# Varying a minibinder against glutaredoxin

The target is glutaredoxin from Actinomycetota.

Target sequence: MAESEGGEAVFYWRPGCPFCHVLDAGLRRAGVEVTRVDIWADPRAAAEVRSITGGDETVPTVVVGGSAMVNPSTSQVVAAVREHAPHLLRATEETSGGDRGGSRSWLARLLGG

Starting binder sequence: DRIKDLLYQFRANARNNPNTTMDVVRRADDPNKYDVNMRFRDGDGNSYTMVAVVDRRAREVDGVMTDADGEPLPDDGPFRFQ

The two are predicted to dock like this:
């Protein structure tokens, strides 16, 4: 039984990756817990990325509960975490639908997708 | 070879994202250094600018990324390379 599917999110990255930097910042602001793995420091992680992508080392690559995403946006990762590993989302429990005054946050807009 | 991989990855990022432009200029006063300027959008439609220097001898990349509002992204994330 695949009970561990709700347990983890792995963020594969490398030094000098601009899209990795953007995603990391977005996930931190969204409160998503991830295990960050530098594929230049770990050849087994690089091999795992090649297995996911079909032969190249494209990063950022994120795996959530066995679901792999190549070059995802913050919104895509949050959606996958909500579906497969919701305990990795820390609740930002402001007003859940209180848009009565023009309260706007980038996080609410991002999560609306 | 890590530097070669880095320049390759910058080009791949530009090819995989049609809203991405990249300029690479070799410095006249230090031929081991390249100025890299890159503009791109993420998958959520946000725009970013990267200004970086690639140093082939030291095998370093140092730079800053800013969002459309001019705010720099944290530099303690995965962007740095030694």
């Amino acid at each position: 039984m695949a009970e561990s599917e709700g347990g983890e999110a792995v963020f594969y990255w490398r030094p000098g990756c601009p899209f990795c930097h953007v995603l990391d910042a977005g996930l931190r602001r969204a409160g998503v817990e991830v295990t960050r793995v530098d594929i230049w420091a770990d050849p087994r992680a690089a091999a795992e990325v090649r297995s996911i992508t079909g032969g190249d080392e494209t990063v950022p690559t994120v795996v959530v509960g066995g679901s792999a995403m190549v070059n995802p946006s913050t919104s895509q990762v949050v959606a996958a975490v909500r579906e497969h590993a919701p305990h990795l989302l820390r609740a930002t429990e402001e007003t859940s639908g209180g848009d009565r005054g023009g309260s706007r946050s980038w996080l609410a807009r991002l999560l609306g997708g | 070879d890590r530097i070669k991989d880095l320049l390759y990855q910058f080009r791949a990022n530009a090819r995989n994202n049609p809203n991405t432009t990249m300029d690479v200029v070799r410095r006249a006063d230090d031929p081991n250094k390249y100025d890299v300027n890159m503009r791109f959008r993420d998958g959520d439609g946000n725009s970013y600018t990267m200004v970086a220097v690639v140093d082939r001898r030291a095998r370093e990349v140092d730079g800053v990324m800013t969002d459309a509002d001019g705010e720099p992204l944290p530099d303690d994330g995965p962007f740095r390379f030694q």

All structures and binding effects described here come from computation, not measurement.

## 1. G43R/L73F/D75H

The first design carries G43R/L73F/D75H, and predicted binding is essentially unchanged. All three mutations lie in binder loops. R43 settles against target S73, and the larger F73 reaches target A25 while keeping leucine's contacts with H21 and V22. H75 has no stable partner. Binder P78 and F79 lose their packing against target W13 and H21, which may offset the additions. The starting design remains the incumbent, the best so far.

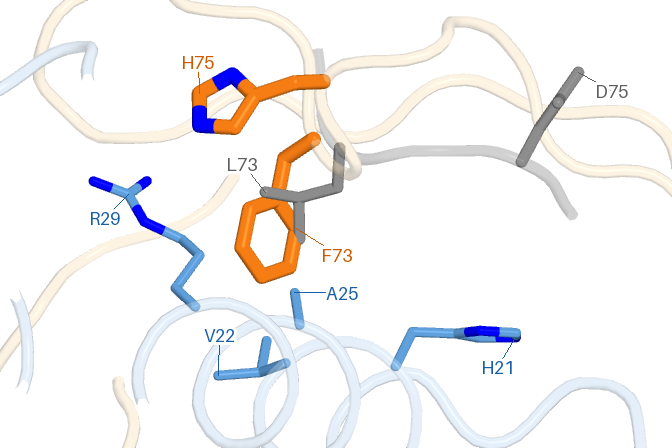
L73F and D75H near target H21, V22, A25 and R29, with old side chains gray, new ones orange and target residues blue. In every panel, a dashed line is a polar contact in that particular model; the text counts only contacts that most of the models share.

## 2. N13D/N16R

N13D/N16R, in the binder's first helix, improves predicted binding. D13 keeps asparagine's contact with target F19, and its negative charge adds a salt bridge to target R14. Binder Q9 also gains a hydrogen bond to that arginine. The salt bridge plausibly outweighs the cost of placing the positive binder R16 near R14, though the mutations are not tested separately. Both are carried forward.

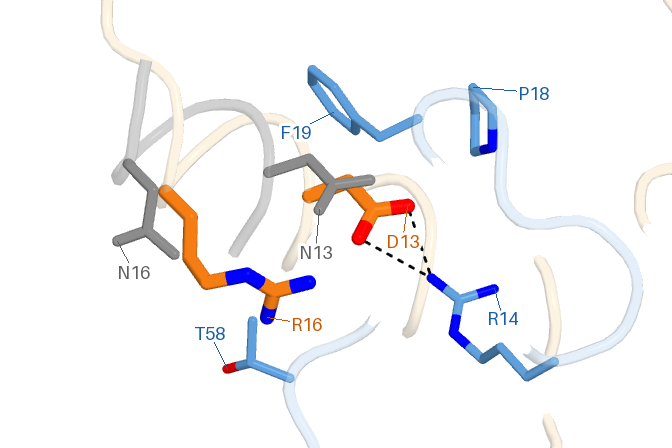
N13D and N16R beside target R14, P18, F19 and T58.

## 3. I3D/V61M

With I3D/V61M, the design is about level with the incumbent by the score. Binder loop position 3 only grazes target W40 before and after, and the same is true of strand position 61 and target G16. Such marginal contacts probably leave little to gain or lose, so the incumbent stays.

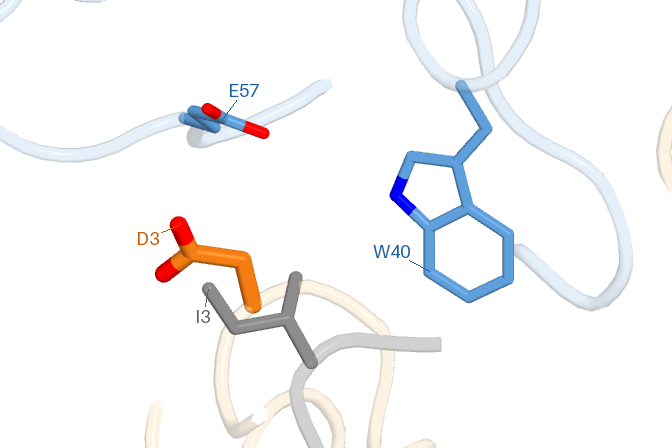
I3D near target W40 and E57.

## 4. D44T/L73V/P74H

The loop mutations D44T/L73V/P74H reduce predicted binding. Binder D44 hydrogen-bonds to target S73 and S75, including the S75 backbone, whereas neutral threonine merely rests against S73 and Q76. The shorter V73 keeps target V22 but gives up H21, and H74 lacks the backbone hydrogen bond that proline made to H21. The pose also shifts. Lost hydrogen bonds are a likely cause, but no single mutation can be blamed.

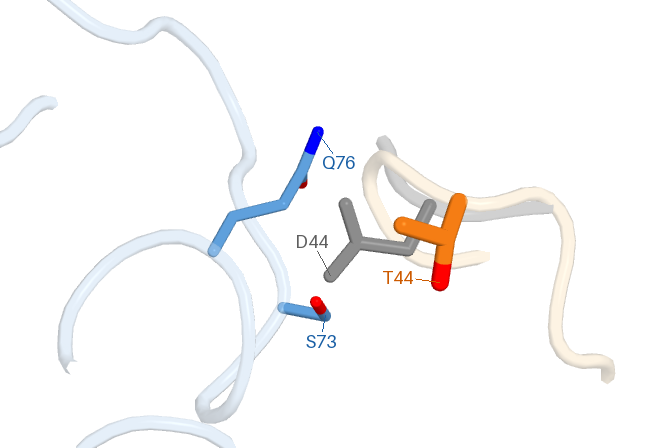
D44T with target S73 and Q76, the old binder superimposed on the new pose.

## 5. Q9L/F10H

Q9L/F10H, in the first helix, underperforms in silico. L9 still lies against target R14 and W40 but cannot supply glutamine's hydrogen bond. Binder F10 covered target G16 and P18, while the smaller, more polar histidine only brushes R14. The binder moves, and its D13 leaves target F19. This suggests that the surface around target P18 prefers a nonpolar partner.

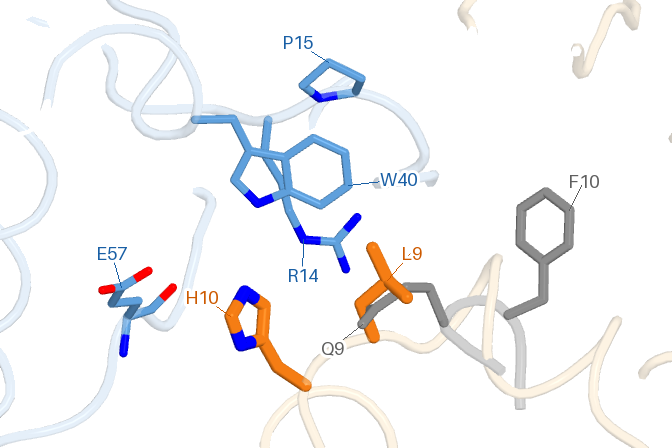
Q9L and F10H with target R14, P15, W40 and E57, the old binder overlaid on the new pose.

## 6. R41Q/D44A/R80K

R41Q/D44A/R80K brings a predicted loss. Binder positions 41, in a strand, and 80, in a loop, have little contact with the target in either form. Alanine at loop position 44, however, gives up the hydrogen bonds to target S73 and S75. The pose shifts, and binder Q9 loses its bond to target R14. As in design 4, removing the aspartate is a plausible cause, though it is not isolated.

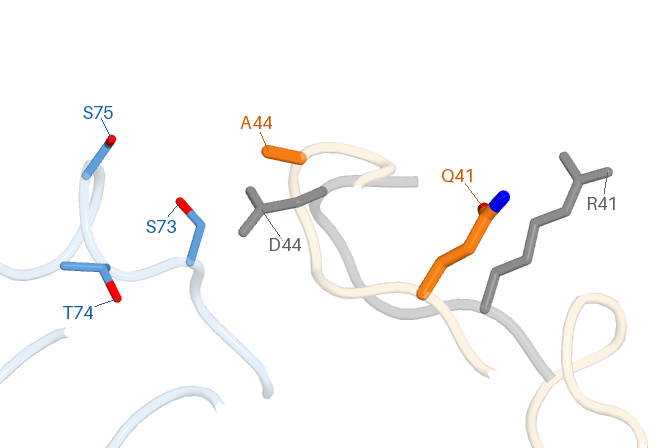
D44A and R41Q with target S73, T74 and S75.

## 7. Q9L/F40L

Predicted binding is about unchanged by Q9L/F40L, and the incumbent is kept. L9 again forfeits the hydrogen bond to target R14. In the second strand, L40 holds target P18 and F19 but no longer reaches V22, so the remaining nonpolar packing seems sufficient. Because Q9L is tolerated here, F10H becomes the stronger suspect in design 5.

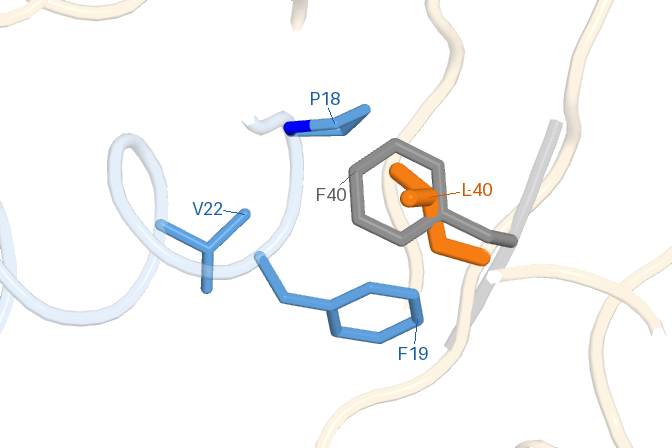
F40L against target P18, F19 and V22.

## 8. D13S/R16K/T20F

D13S/R16K/T20F is far inferior by the score. Serine at helix position 13 loses both the salt bridge to target R14 and the contact with F19, and K16 finds no lasting partner. Binder K4, L6 and Q9 also lose packing around target W40 and R14. In the first strand, F20 does reach target F19, but this added aromatic contact apparently cannot make up for a loosened helix.

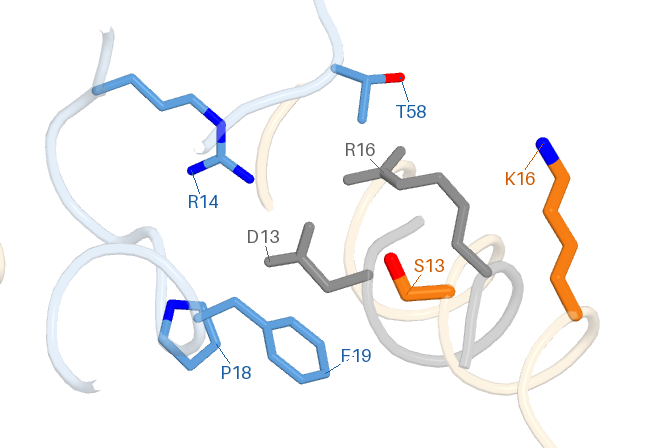
D13S and R16K near target R14, P18, F19 and T58.

## 9. Q9E/V61E/F79H

A large predicted loss follows Q9E/V61E/F79H. The binder cannot be placed reliably, so its new contacts are unknown. In the incumbent, Q9 lies against target R14 and W40, V61 is near G16, and F79 covers G16 and H21. Burying added charges and a more polar ring there could be costly, but that is conjecture.

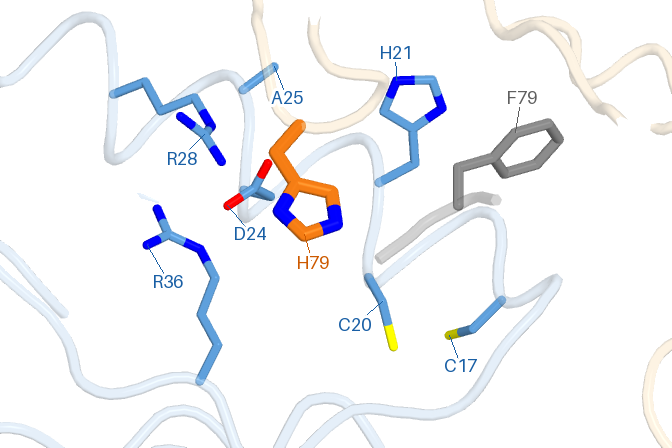
F79H near target C20, H21 and D24, the variant superimposed on the earlier design's pose.

## 10. T20W/D44Q/F79V

T20W/D44Q/F79V sharply reduces predicted binding. Again, no dependable pose emerges. The mutations put a bulky ring at a strand position near target F19, replace the aspartate that bonds to target S73 and S75, and shrink a loop side chain beside target H21. Their separate effects cannot be read from this result.

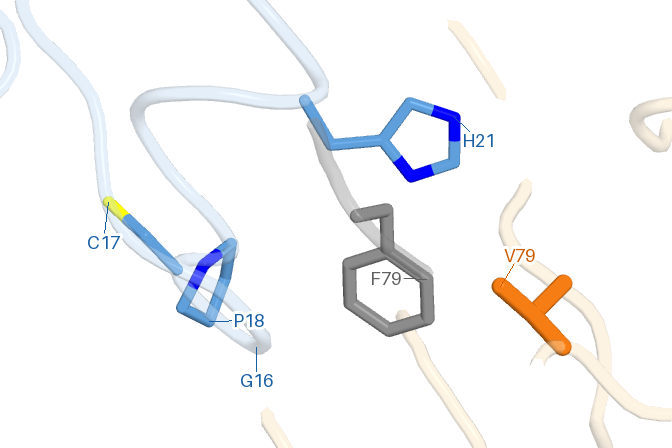
F79V with target G16, C17, P18 and H21, the variant placed in the earlier design's pose.

## 11. I3D/V61M/M65I

I3D/V61M/M65I outperforms the incumbent in silico. I3D/V61M alone was neutral in design 3, so the comparison points to M65I, in the fourth strand. Methionine and isoleucine both contact target P18 and H21, so the partners do not explain the gain. The stiffer, branched isoleucine may fit more snugly or lose less freedom on binding. All three mutations enter the new incumbent.

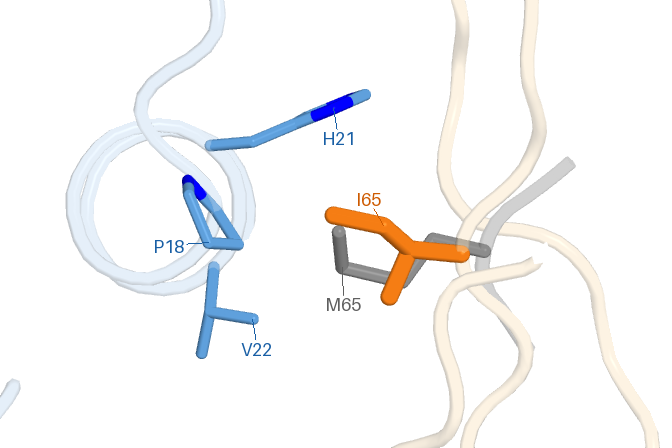
M65I against target P18, H21 and V22.

## 12. Q9N/L73Y/F79V

The Q9N/L73Y/F79V design is inferior by the score. In the current incumbent, binder F79 nestles among target F11, W13, C20, H21 and D24, but valine here retains only H21. Y73 trades target H21 for R29. The pose shifts, and binder P74 loses its backbone hydrogen bond to H21, as does D44 its bond to the target S75 backbone. N9 gains a hydrogen bond to target R14, seemingly too little to compensate.

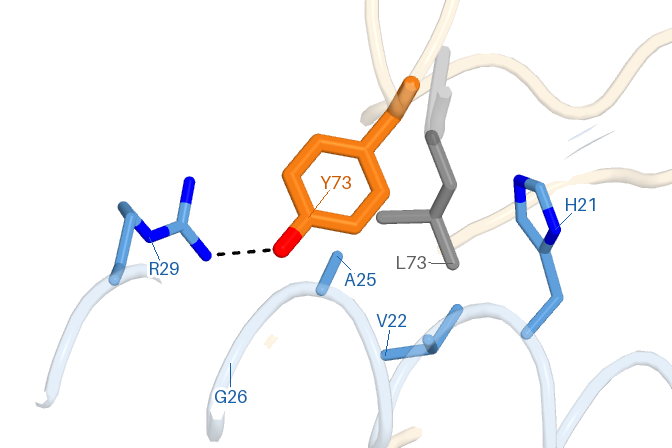
L73Y near target H21, V22, A25 and R29.

## 13. D13A/Y48F/I65H

Predicted binding is greatly reduced with D13A/Y48F/I65H. A13 still touches target F19 but cannot pair with R14, while F48, in the third strand, preserves tyrosine's contact with target V22. H65 stays on target P18 and H21 and even adds a hydrogen bond to H21. The missing salt bridge, the cost of burying a polar ring, or both may outweigh that bond.

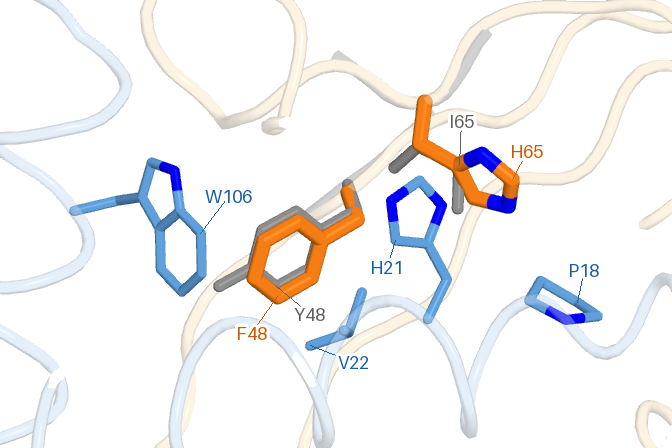
I65H and Y48F with target P18, H21 and V22, the old binder aligned to the new pose.

## 14. K4W/L73W/F79V

K4W/L73W/F79V underperforms by a wide margin in silico. Binder K4 lay against target W40 and hydrogen-bonded to its backbone, and tryptophan does neither. W73 bonds to the target V22 backbone and reaches R29 but leaves H21. Binder P74 again loses its bond to H21, and V79 keeps only its H21 contact. The resemblance to design 12 suggests that a large ring at 73 combined with valine at 79 seats this loop poorly.

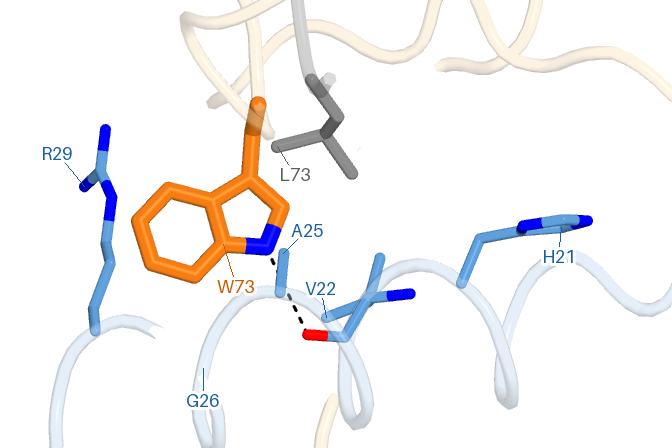
L73W beside target H21, V22, A25 and R29.

## 15. F10L/F79V

F10L/F79V yields a predicted gain and becomes the incumbent. L10 preserves the nonpolar contact with target P18 that histidine lost. This time V79 keeps all of phenylalanine's partners: target F11, W13, C20, H21 and D24. Around it, binder D76 gains a salt bridge to target R28, P78 moves from target W13 to R36, and R80 forms a backbone hydrogen bond with target G16.

The smaller valine may let the loop settle more closely, although F10L could share the credit. F79V also appeared in three unfavorable designs, a reminder that a combination's result does not judge each of its mutations.

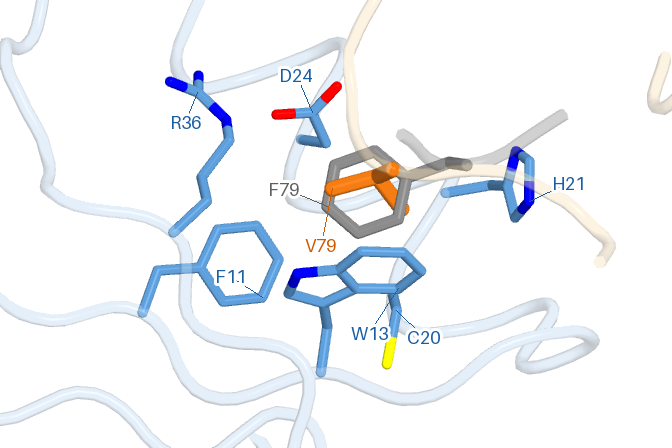
F79V among target F11, W13, C20, H21, D24 and R36.

## 16. R16H/I65S

With R16H/I65S, predicted binding is reduced. In the incumbent, binder R16 now forms a salt bridge with target D56. The shorter, mostly neutral histidine keeps only the contact with target T58. Small, polar S65 loses target H21 and scarcely reaches P18, and the backbone bond between binder R80 and target G16 disappears. Both lost charge pairing and lost packing probably contribute.

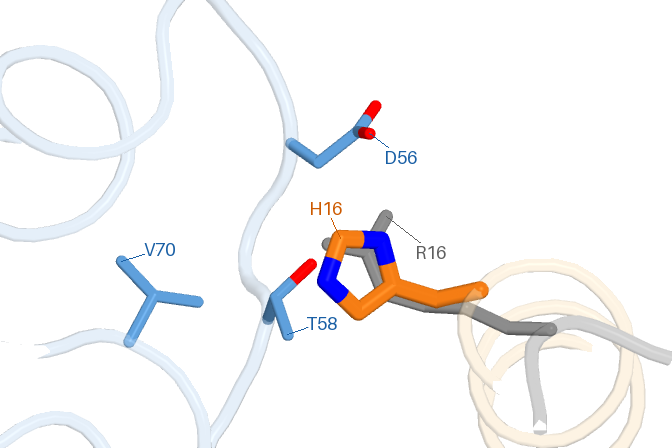
R16H near target D56, T58 and V70.

## 17. N17Q/I65M

N17Q/I65M produces a large predicted loss. Binder loop residue Q17 keeps asparagine's contact with target F19 and its hydrogen bond to N71, and M65 still meets target P18 and H21. The contacts therefore offer no explanation. The result agrees with the preference for isoleucine in design 11, though the longer side chain at 17 may also matter.

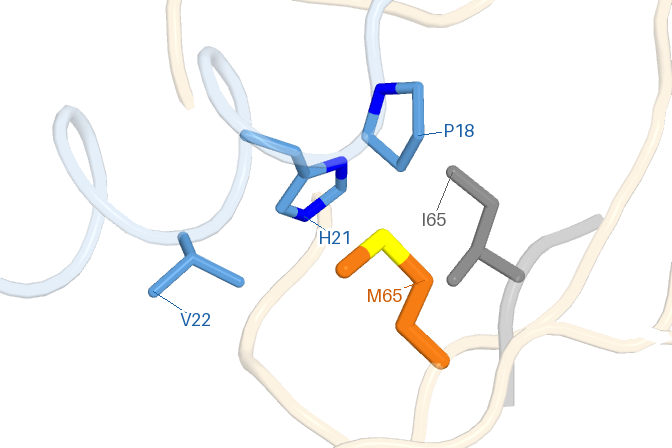
I65M against target P18, H21 and V22.

## The best design and what the target wants

Design 15 is the best overall, with predicted binding far above that of the start. It carries I3D/F10L/N13D/N16R/V61M/M65I/F79V.

Final binder sequence: DRDKDLLYQLRADARRNPNTTMDVVRRADDPNKYDVNMRFRDGDGNSYTMVAVVDRRAREMDGVITDADGEPLPDDGPVRFQ

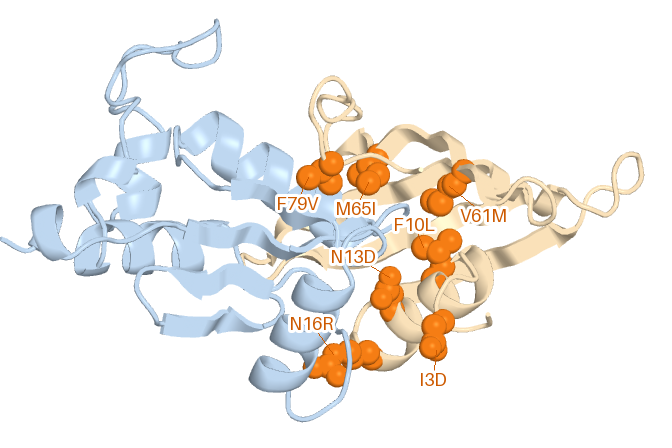
The whole final complex, with the target pale blue, the binder pale orange and side chains that differ from the start as orange spheres.

The predictions favor nonpolar cover for target P18, F19, H21 and V22, supplied by binder L10, M38, F40, Y48, M50, I65 and L73. The best-supported choice is isoleucine at 65, which is superior to methionine by the score. Leucine appears adequate at 10 and 40. Valine at 79 suits the pocket by target F11 and W13 when accompanied by L10 and L73.

Around that core, the predictions favor matched polar partners: binder D13 for target R14, binder R16 for target D56, binder D76 for target R28, and binder D44 for target S73 and S75. The best model also rests binder K4, L6 and Q9 on target W40 and pairs the binder's terminal backbone with target G16.

They disfavor designs that remove the aspartate at 13 or 44, put polar residues at 10 or 65, or combine a large aromatic at 73 with valine at 79. Most of these preferences are inferred from grouped mutations. Across those groups, an added hydrogen bond or ring contact does not ensure a predicted gain when established interactions are lost.